The target is a protein of the protozoan/cyanobacterial globin family from Gammaproteobacteria. The site is a short, mostly helical stretch of its surface, and the binder is a 113-residue nanobody. Every structure and outcome here is a computed prediction, with no measurement behind it.

Target sequence: MLKKCFSYCAALLLLTACATSTERTLYNKLGGEPGVEKIVTNLVQNIGHDEQIFHYFAEANVTRFKEHLAWHLCDISDGPCTYTGDTMQLIHDGMTINERDFNHMVDLLIEAMYEADVPHHIQNQLLARLAPMRKDIIYR

Starting nanobody: QVQLQESGGGLVQPGGSLRLSCAASGTLSDLFIMGWYRQAPGKERELVASINSGDFTNYAESVEGRFTISRDNVKNTLYLQMNSLKPEDTAMYYCRDMLTDSWGQGTQVTVSS

Co-folded model of the target and the binder:
């Protein structure tokens, strides 16, 4: 009787420990690879319906933009990625993005995360990790 | 993969009009951002006009007020209405789908007296 009760408790503890260890990164809270892919896809769709900033993409490779953004988001959210693409300064060199357009891009990203069912507090964590890059993007 | 085919170019007198068409074929039925570009001999290719899925448009300063970009989502066709044509509008005109970075082969527009 006592041995059987011990065995069931040990098995339950092992199952709960395994489940909880995989969900701690921001990357996993964003939904992992499928979640990041959804956010990036939604962002591109939002840009495609936007009046203010879509013109920046007239000289862009949108497929490369999607791939590199997904790669970058994976890295900064502690996913299993190391971003080794061009720096934000180099990418935005010559684009002369002003503060209004930068803030609008951030608004489109927020909407993209909402449409991907990302909880608001998780959205804020990602935005906080992206915030230091603002100085590398505007007025370049 | 999207395939793009331009048509509607030709020879026209200064002050005349042309309407270019770009037929899109393939599985893409919701065009993302599309544009008309032009390249005159010895010059770099330049953006003339662009339109997005929300029907917002952008024009080069040199053509604003004279050219109108539009599209028909049922026909998957992009248009460029060119009015008040000038000799400096002479170029090969290309359409582009920015999602797939697909280009048509071009249609020649020649404005000459």
């Amino acid at each position: 009787m006592l041995k059987k009760c011990f065995s069931y408790c040990a098995a339950l503890l092992l199952l709960t420990a395994c489940a909880t260890s995989t969900e701690r990164t921001l990357y996993n809270k964003l939904g992992g690879e499928p979640g990041v892919e959804k956010i990036v896809t939604n962002l591109v769709q939002n840009i495609g319906h936007d009046e203010q900033i879509f013109h920046y993409f007239a000289e862009a490779n949108v497929t490369r933009f999607k791939e590199h953004l997904a790669w970058h988001l994976c890295d900064i959210s502690d996913g299993p990625c190391t971003y080794t693409g061009d720096t934000m300064q180099l990418i935005h060199d010559g684009m002369t993005i002003n503060e209004r357009d930068f803030n609008h891009m951030v608004d489109l990203l927020i909407e993209a995360m909402y449409e991907a069912d990302v909880p608001h507090h998780i959205q804020n964590q990602l935005l906080a990790r992206l915030a230091p890059m603002r100085k590398d993007i505007i007025y370049r | 993969q999207v395939q793009l085919q331009e048509s509607g170019g030709g020879l026209v007198q200064p002050g005349g009009s042309l309407r270019l068409s770009c037929a899109a074929s393939g599985t893409l039925s919701d065009l993302f951002i599309m544009g008309w570009y032009r390249q005159a001999p010895g010059k770099e290719r330049e953006l003339v006009a662009s339109i997005n899925s929300g029907d917002f448009t952008n024009y080069a300063e040199s053509v604003e007020g004279r050219f109108t970009i539009s599209r028909d989502n049922v026909k998957n066709t992009l248009y460029l209405q060119m009015n008040s044509l000038k000799p400096e509008d002479t170029a090969m005109y290309y359409c582009r789908d920015m999602l797939t970075d697909s280009w048509g082969q071009g249609t020649q527009v020649t404005v000459s007296s």

The site lies between target V44 and T63. At the start, binder F32 in CDR1 rests against target V44, G48 and V62, while CDR2 lies along target G48 to F54. Binder Y37 and R96 hydrogen-bond to the target backbone around A58. Each variant is compared with the parent sequence, meaning the best design up to that point.

## Histidine at 32

F32->H in CDR1 is predicted to diminish binding sharply. The phenylalanine covers a nonpolar patch formed by target V44, G48 and V62, which a smaller, more polar ring may suit poorly. The variant cannot be placed reliably on the target, so the histidine's contacts are unknown. F32 stays.

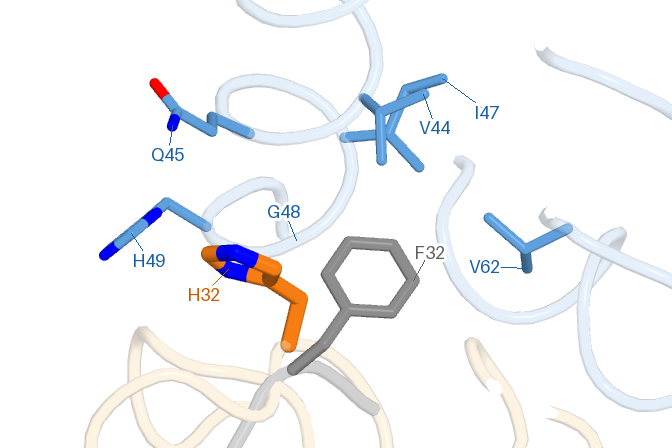
F32->H, with the variant laid onto the parent's pose, the old side chain gray, the new one orange, and target V44, Q45, I47, G48, H49 and V62 blue. Throughout, dashed lines are the polar contacts of just the one model drawn; the description keeps to bonds found in a majority of the models.

## Threonine at 56

The CDR2 substitution F56->T is also predicted to diminish binding greatly, and is dropped. The parent's ring lies against target H49, D50 and E51, and threonine probably offers too little surface to replace it. With no trustworthy pose for the variant, that remains an inference.

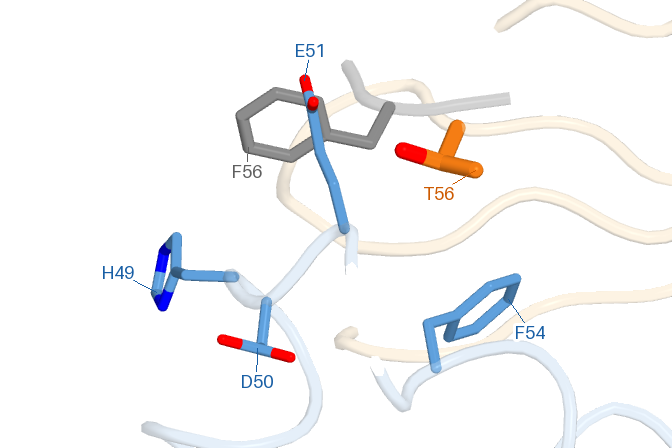
F56->T beside target H49, D50, E51 and F54.

## Lysine at 53

S53->K is predicted to diminish binding. This CDR2 serine touches target H49, and its backbone hydrogen-bonds to that of target G48. A long, charged side chain may be hard to fit where the chains come so close, although the variant's pose is too uncertain to show this. Serine is retained.

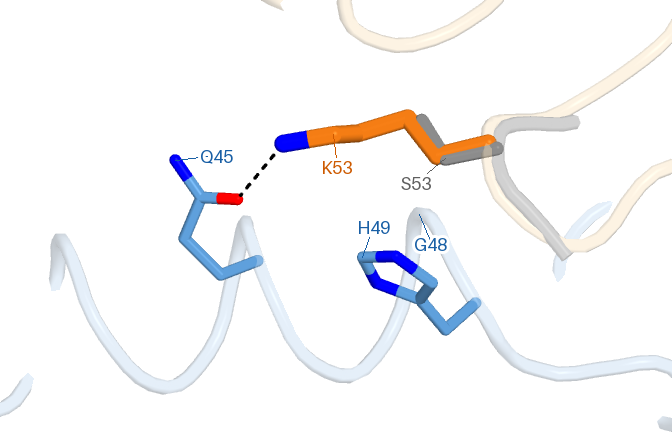
S53->K with target Q45, G48 and H49.

## Arginine at 54

G54->R, the next position in CDR2, is predicted to boost binding. The glycine makes a backbone hydrogen bond with target G48, whereas the arginine lies against target H49.

The neighbors adjust as well. Binder S53 trades its backbone bond with target G48 for a hydrogen bond to H49, and binder N52 loses its packing against target G48 and its bond to the D50 backbone. Binder L31 gains contact with target H49, and binder I33 with target F57. The benefit may come from this broader rearrangement around H49 as much as from the arginine's own contact. R54 enters the parent sequence.

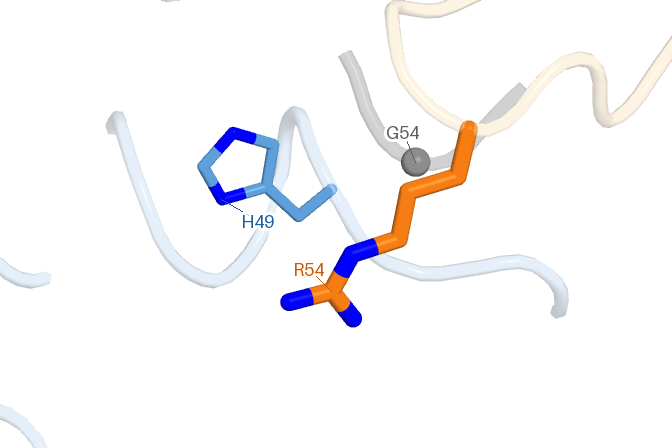
G54->R next to target H49.

## Serine at 56

On the new parent, F56->S is predicted to diminish binding severely. Both residues contact target E51 and F54, so a change of partners does not explain the loss. Serine and threonine are both small and polar, and their shared result suggests that this position depends on the broad nonpolar face of the ring. F56 is kept.

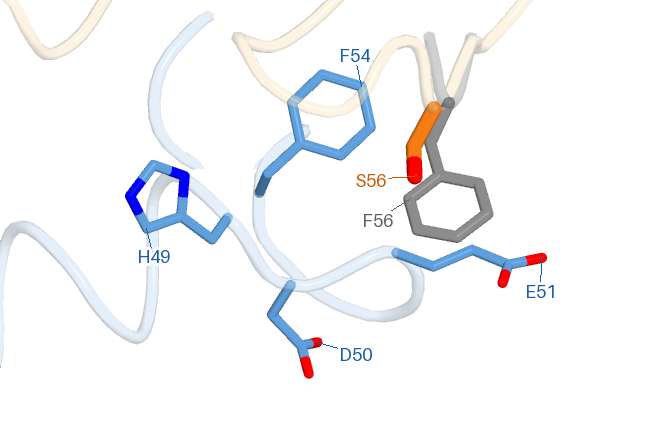
F56->S near target H49, D50, E51 and F54.

## Valine at 31

Shortening a CDR1 side chain with L31->V is predicted to diminish binding. Leucine spans target V44, Q45, G48 and H49, while valine reaches only Q45 and H49.

Binder N52 regains its bond to the target D50 backbone, but CDR3 loosens: M98 leaves target F57, and L99 and D101 lose hydrogen bonds to target T63 and N61, respectively. The cost could lie in these distant losses as well as in the shorter reach. Leucine remains.

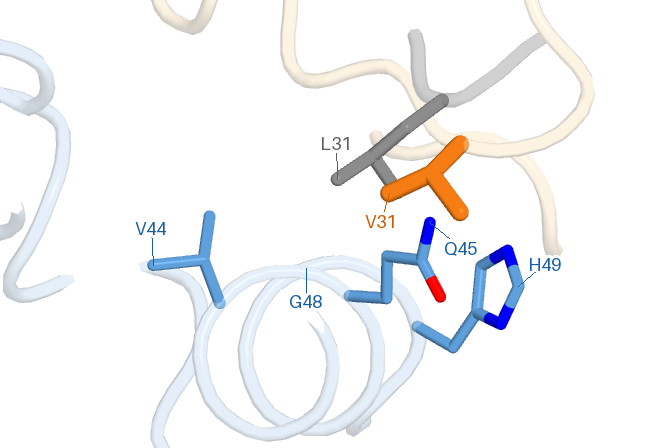
L31->V with target V44, Q45, G48 and H49.

## Histidine at 58

N58->H in CDR2 is predicted to boost binding. Asparagine touches only target H55, and histidine keeps that contact while adding target F54. Its flat ring plausibly fits these aromatic neighbors better than a small amide does. The parent sequence now carries R54 and H58.

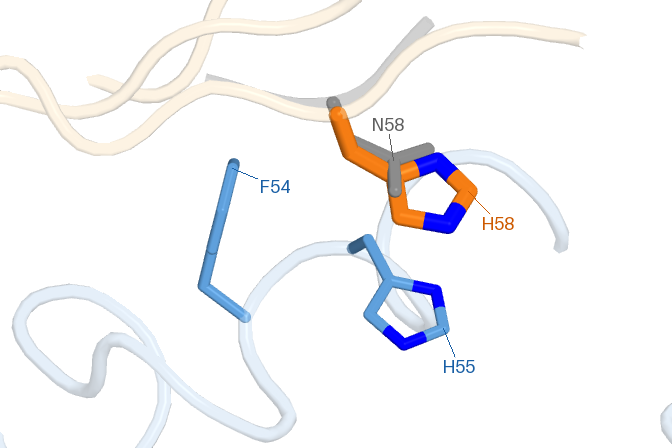
N58->H beside target F54 and H55.

## Valine at 98

In CDR3, M98->V is predicted to boost binding. Either side chain sits against target F57 and A58. Elsewhere, binder framework residue L47 gains contact with target E59, and binder D101 loses its hydrogen bond to target N61.

A compact, branched valine may hold the same patch with less flexibility to give up, or let the framework settle closer. V98 joins R54 and H58 in the parent sequence.

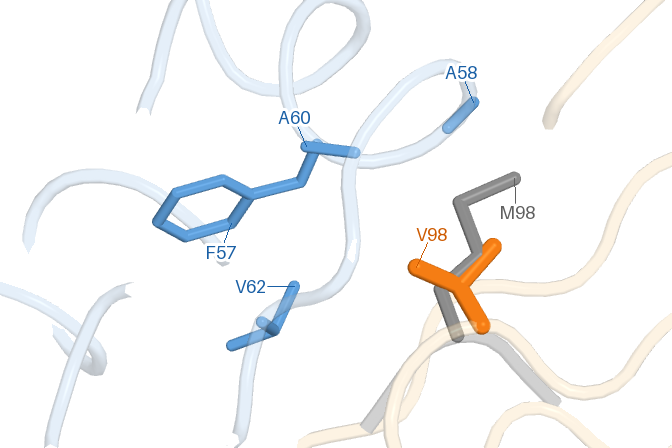
M98->V among target F57, A58, A60 and V62.

## Valine at 31, with H58 and V98

Repeated on this parent, L31->V is predicted to leave binding about the same. Valine again misses target V44, but now keeps G48 along with Q45 and H49, and no losses appear in CDR3. That may explain why the earlier penalty disappears, and it shows that a substitution's effect can depend on the surrounding sequence. The parent keeps L31.

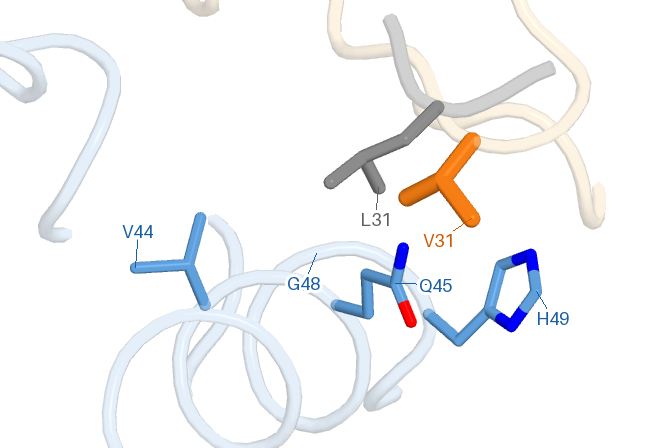
L31->V in the updated parent, with target V44, Q45, G48 and H49.

## Methionine at 99

L99->M makes little difference to predicted binding and is not adopted. At this CDR3 position both residues touch target V62, consistent with one medium-sized nonpolar side chain standing in for another.

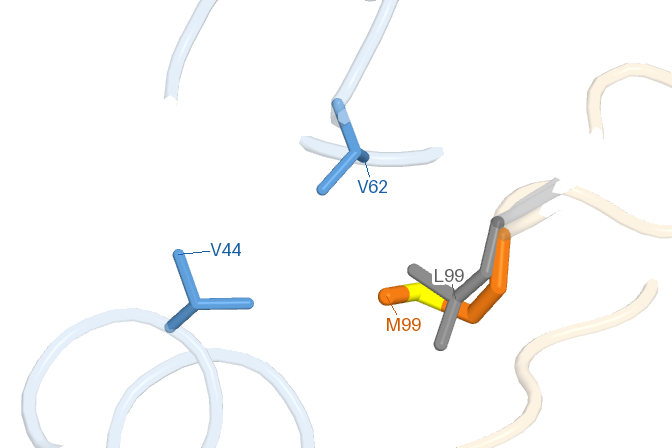
L99->M near target V44 and V62.

## Asparagine at 32

Predicted binding holds steady with F32->N. In the current parent the phenylalanine has no persistent contact with the target, and neither does the asparagine. Binder L31 now covers target V44 and G48, which F32 occupied at the start. This probably explains why a polar replacement is tolerated here when histidine is so costly in the starting design. The parent is unchanged.

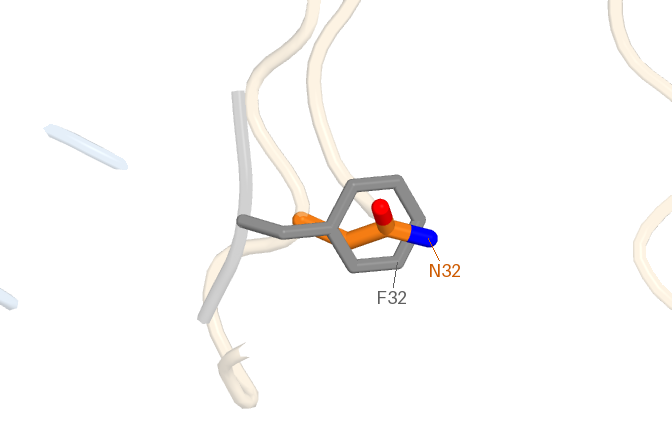
F32->N, with no target residue close enough to draw.

## Glutamine at 50

S50->Q in CDR2 is predicted to diminish binding steeply. Serine touches target F54, and the longer glutamine also reaches H55 and A58. Meanwhile, binder L47 loses contact with target E59, and binder V98 with target A58.

The likely cause is crowding: a larger residue in a tight space can gain contacts of its own while pushing its neighbors off the target. S50 stays.

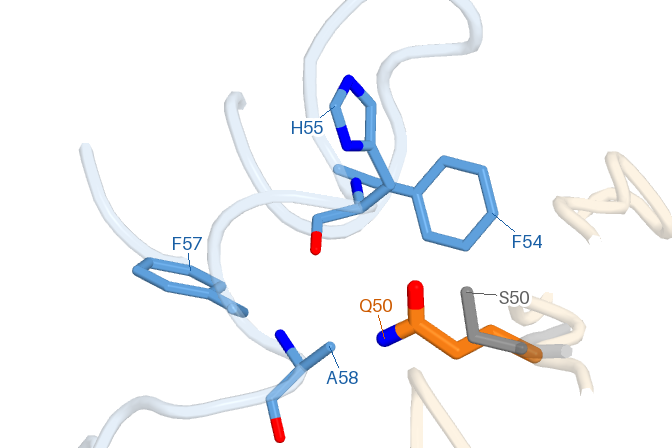
S50->Q with target F54, H55, F57 and A58.

## Phenylalanine at 31

L31->F is predicted neither to boost nor to diminish binding appreciably. The new ring makes no lasting target contact, giving up leucine's hold on V44, Q45, G48 and H49. Binder F32 instead engages target V44, G48 and F57, apparently compensating for its neighbor. The substitution is not carried forward.

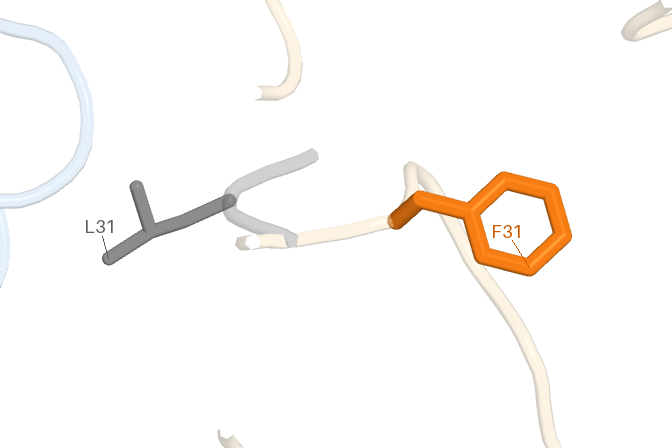
L31->F, with the old binder laid onto the new pose and no target residue near enough to draw.

## Valine at 99

With L99->V, predicted binding is essentially unchanged. The shorter side chain loses target V62 and only grazes T63, which suggests that leucine's contact with V62 contributes little. L99 is retained.

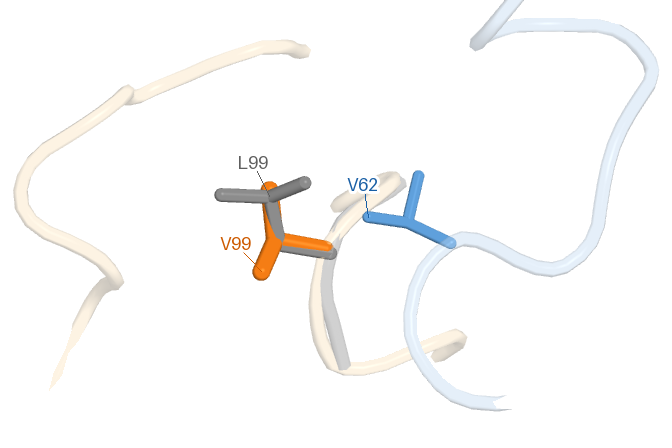
L99->V alongside target V62.

## Asparagine at 30

D30->N removes a negative charge from CDR1 with no clear effect on predicted binding. Aspartate only brushes target H49, and asparagine has no consistent partner. Binder L31 releases target V44 and G48 as binder F32 takes up both, along with F57, and binder V98 loses target A58. These shifts seem to balance, and the parent keeps D30.

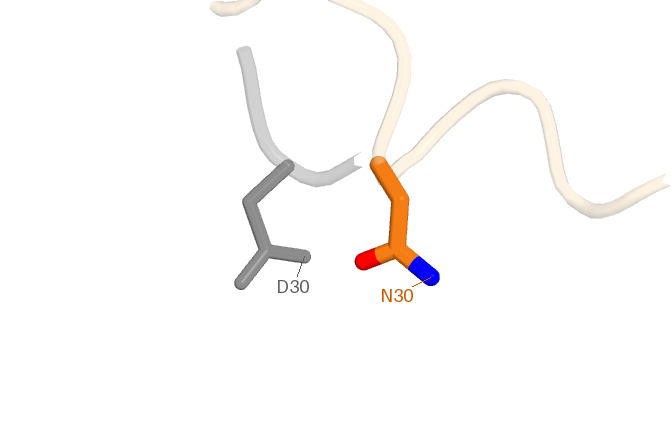
D30->N, with no target residue within drawing distance.

## Threonine at 99

L99->T is predicted to leave binding much as it is, and is not adopted. Like valine, threonine gives up target V62 and makes only glancing contact with T63. Binder L31 loses target V44 and G48, while binder F32 picks up G48. Position 99 thus appears to tolerate a small polar residue as well as nonpolar ones.

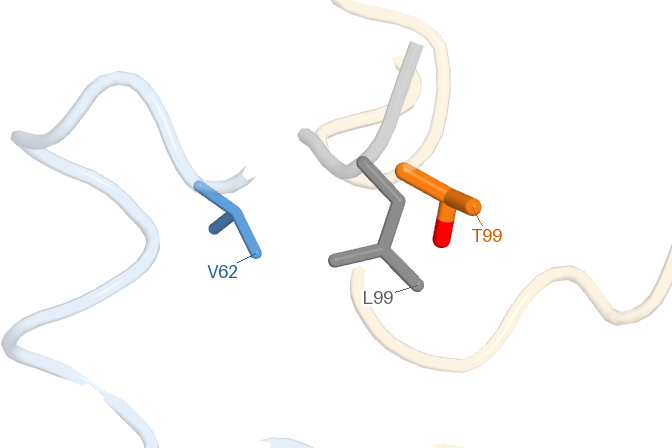
L99->T near target V62.

## The resulting design and what the target favors

The best design combines G54->R, N58->H and M98->V. Together they are predicted to boost binding greatly over the start, and the interface is modelled with confidence.

Final nanobody: QVQLQESGGGLVQPGGSLRLSCAASGTLSDLFIMGWYRQAPGKERELVASINSRDFTHYAESVEGRFTISRDNVKNTLYLQMNSLKPEDTAMYYCRDVLTDSWGQGTQVTVSS

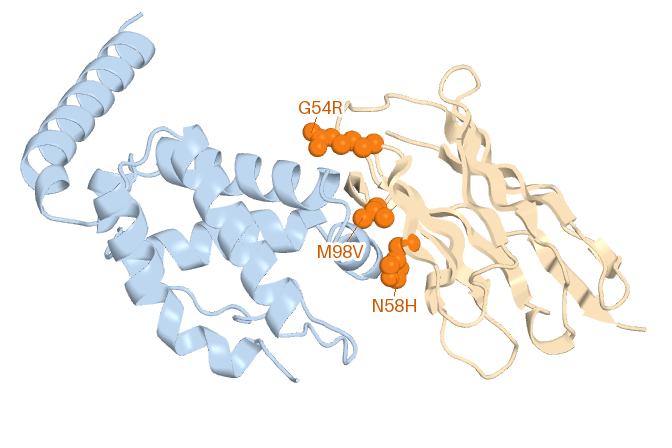
The whole final complex, with the target pale blue, the binder pale orange and the side chains that differ from the start shown as orange spheres.

The predictions favor a binder that fits closely around the target's ring-bearing residues H49, F54, H55 and F57. In CDR2, that means arginine at 54 and serine at 53 against target H49, a large aromatic residue at 56 against target E51 and F54, and histidine at 58 across target F54 and H55. In CDR3, compact valine is preferred to methionine at 98, against target F57 and A58.

Binder Y37, N52 and R96 hydrogen-bond to the target backbone, while binder I33 and L47 add nonpolar packing. No variant changes these residues, so the case for preserving them rests on their modelled contacts alone.

The target patch at V44 and G48 appears to favor a nonpolar CDR1 side chain, which either position 31 or 32 can supply depending on the rest of the sequence. Binder positions 30 and 99 accept the replacements tried, without gain. The predictions argue against small polar residues at 56, and against replacing the serines at 50 and 53 with long side chains such as glutamine and lysine, respectively.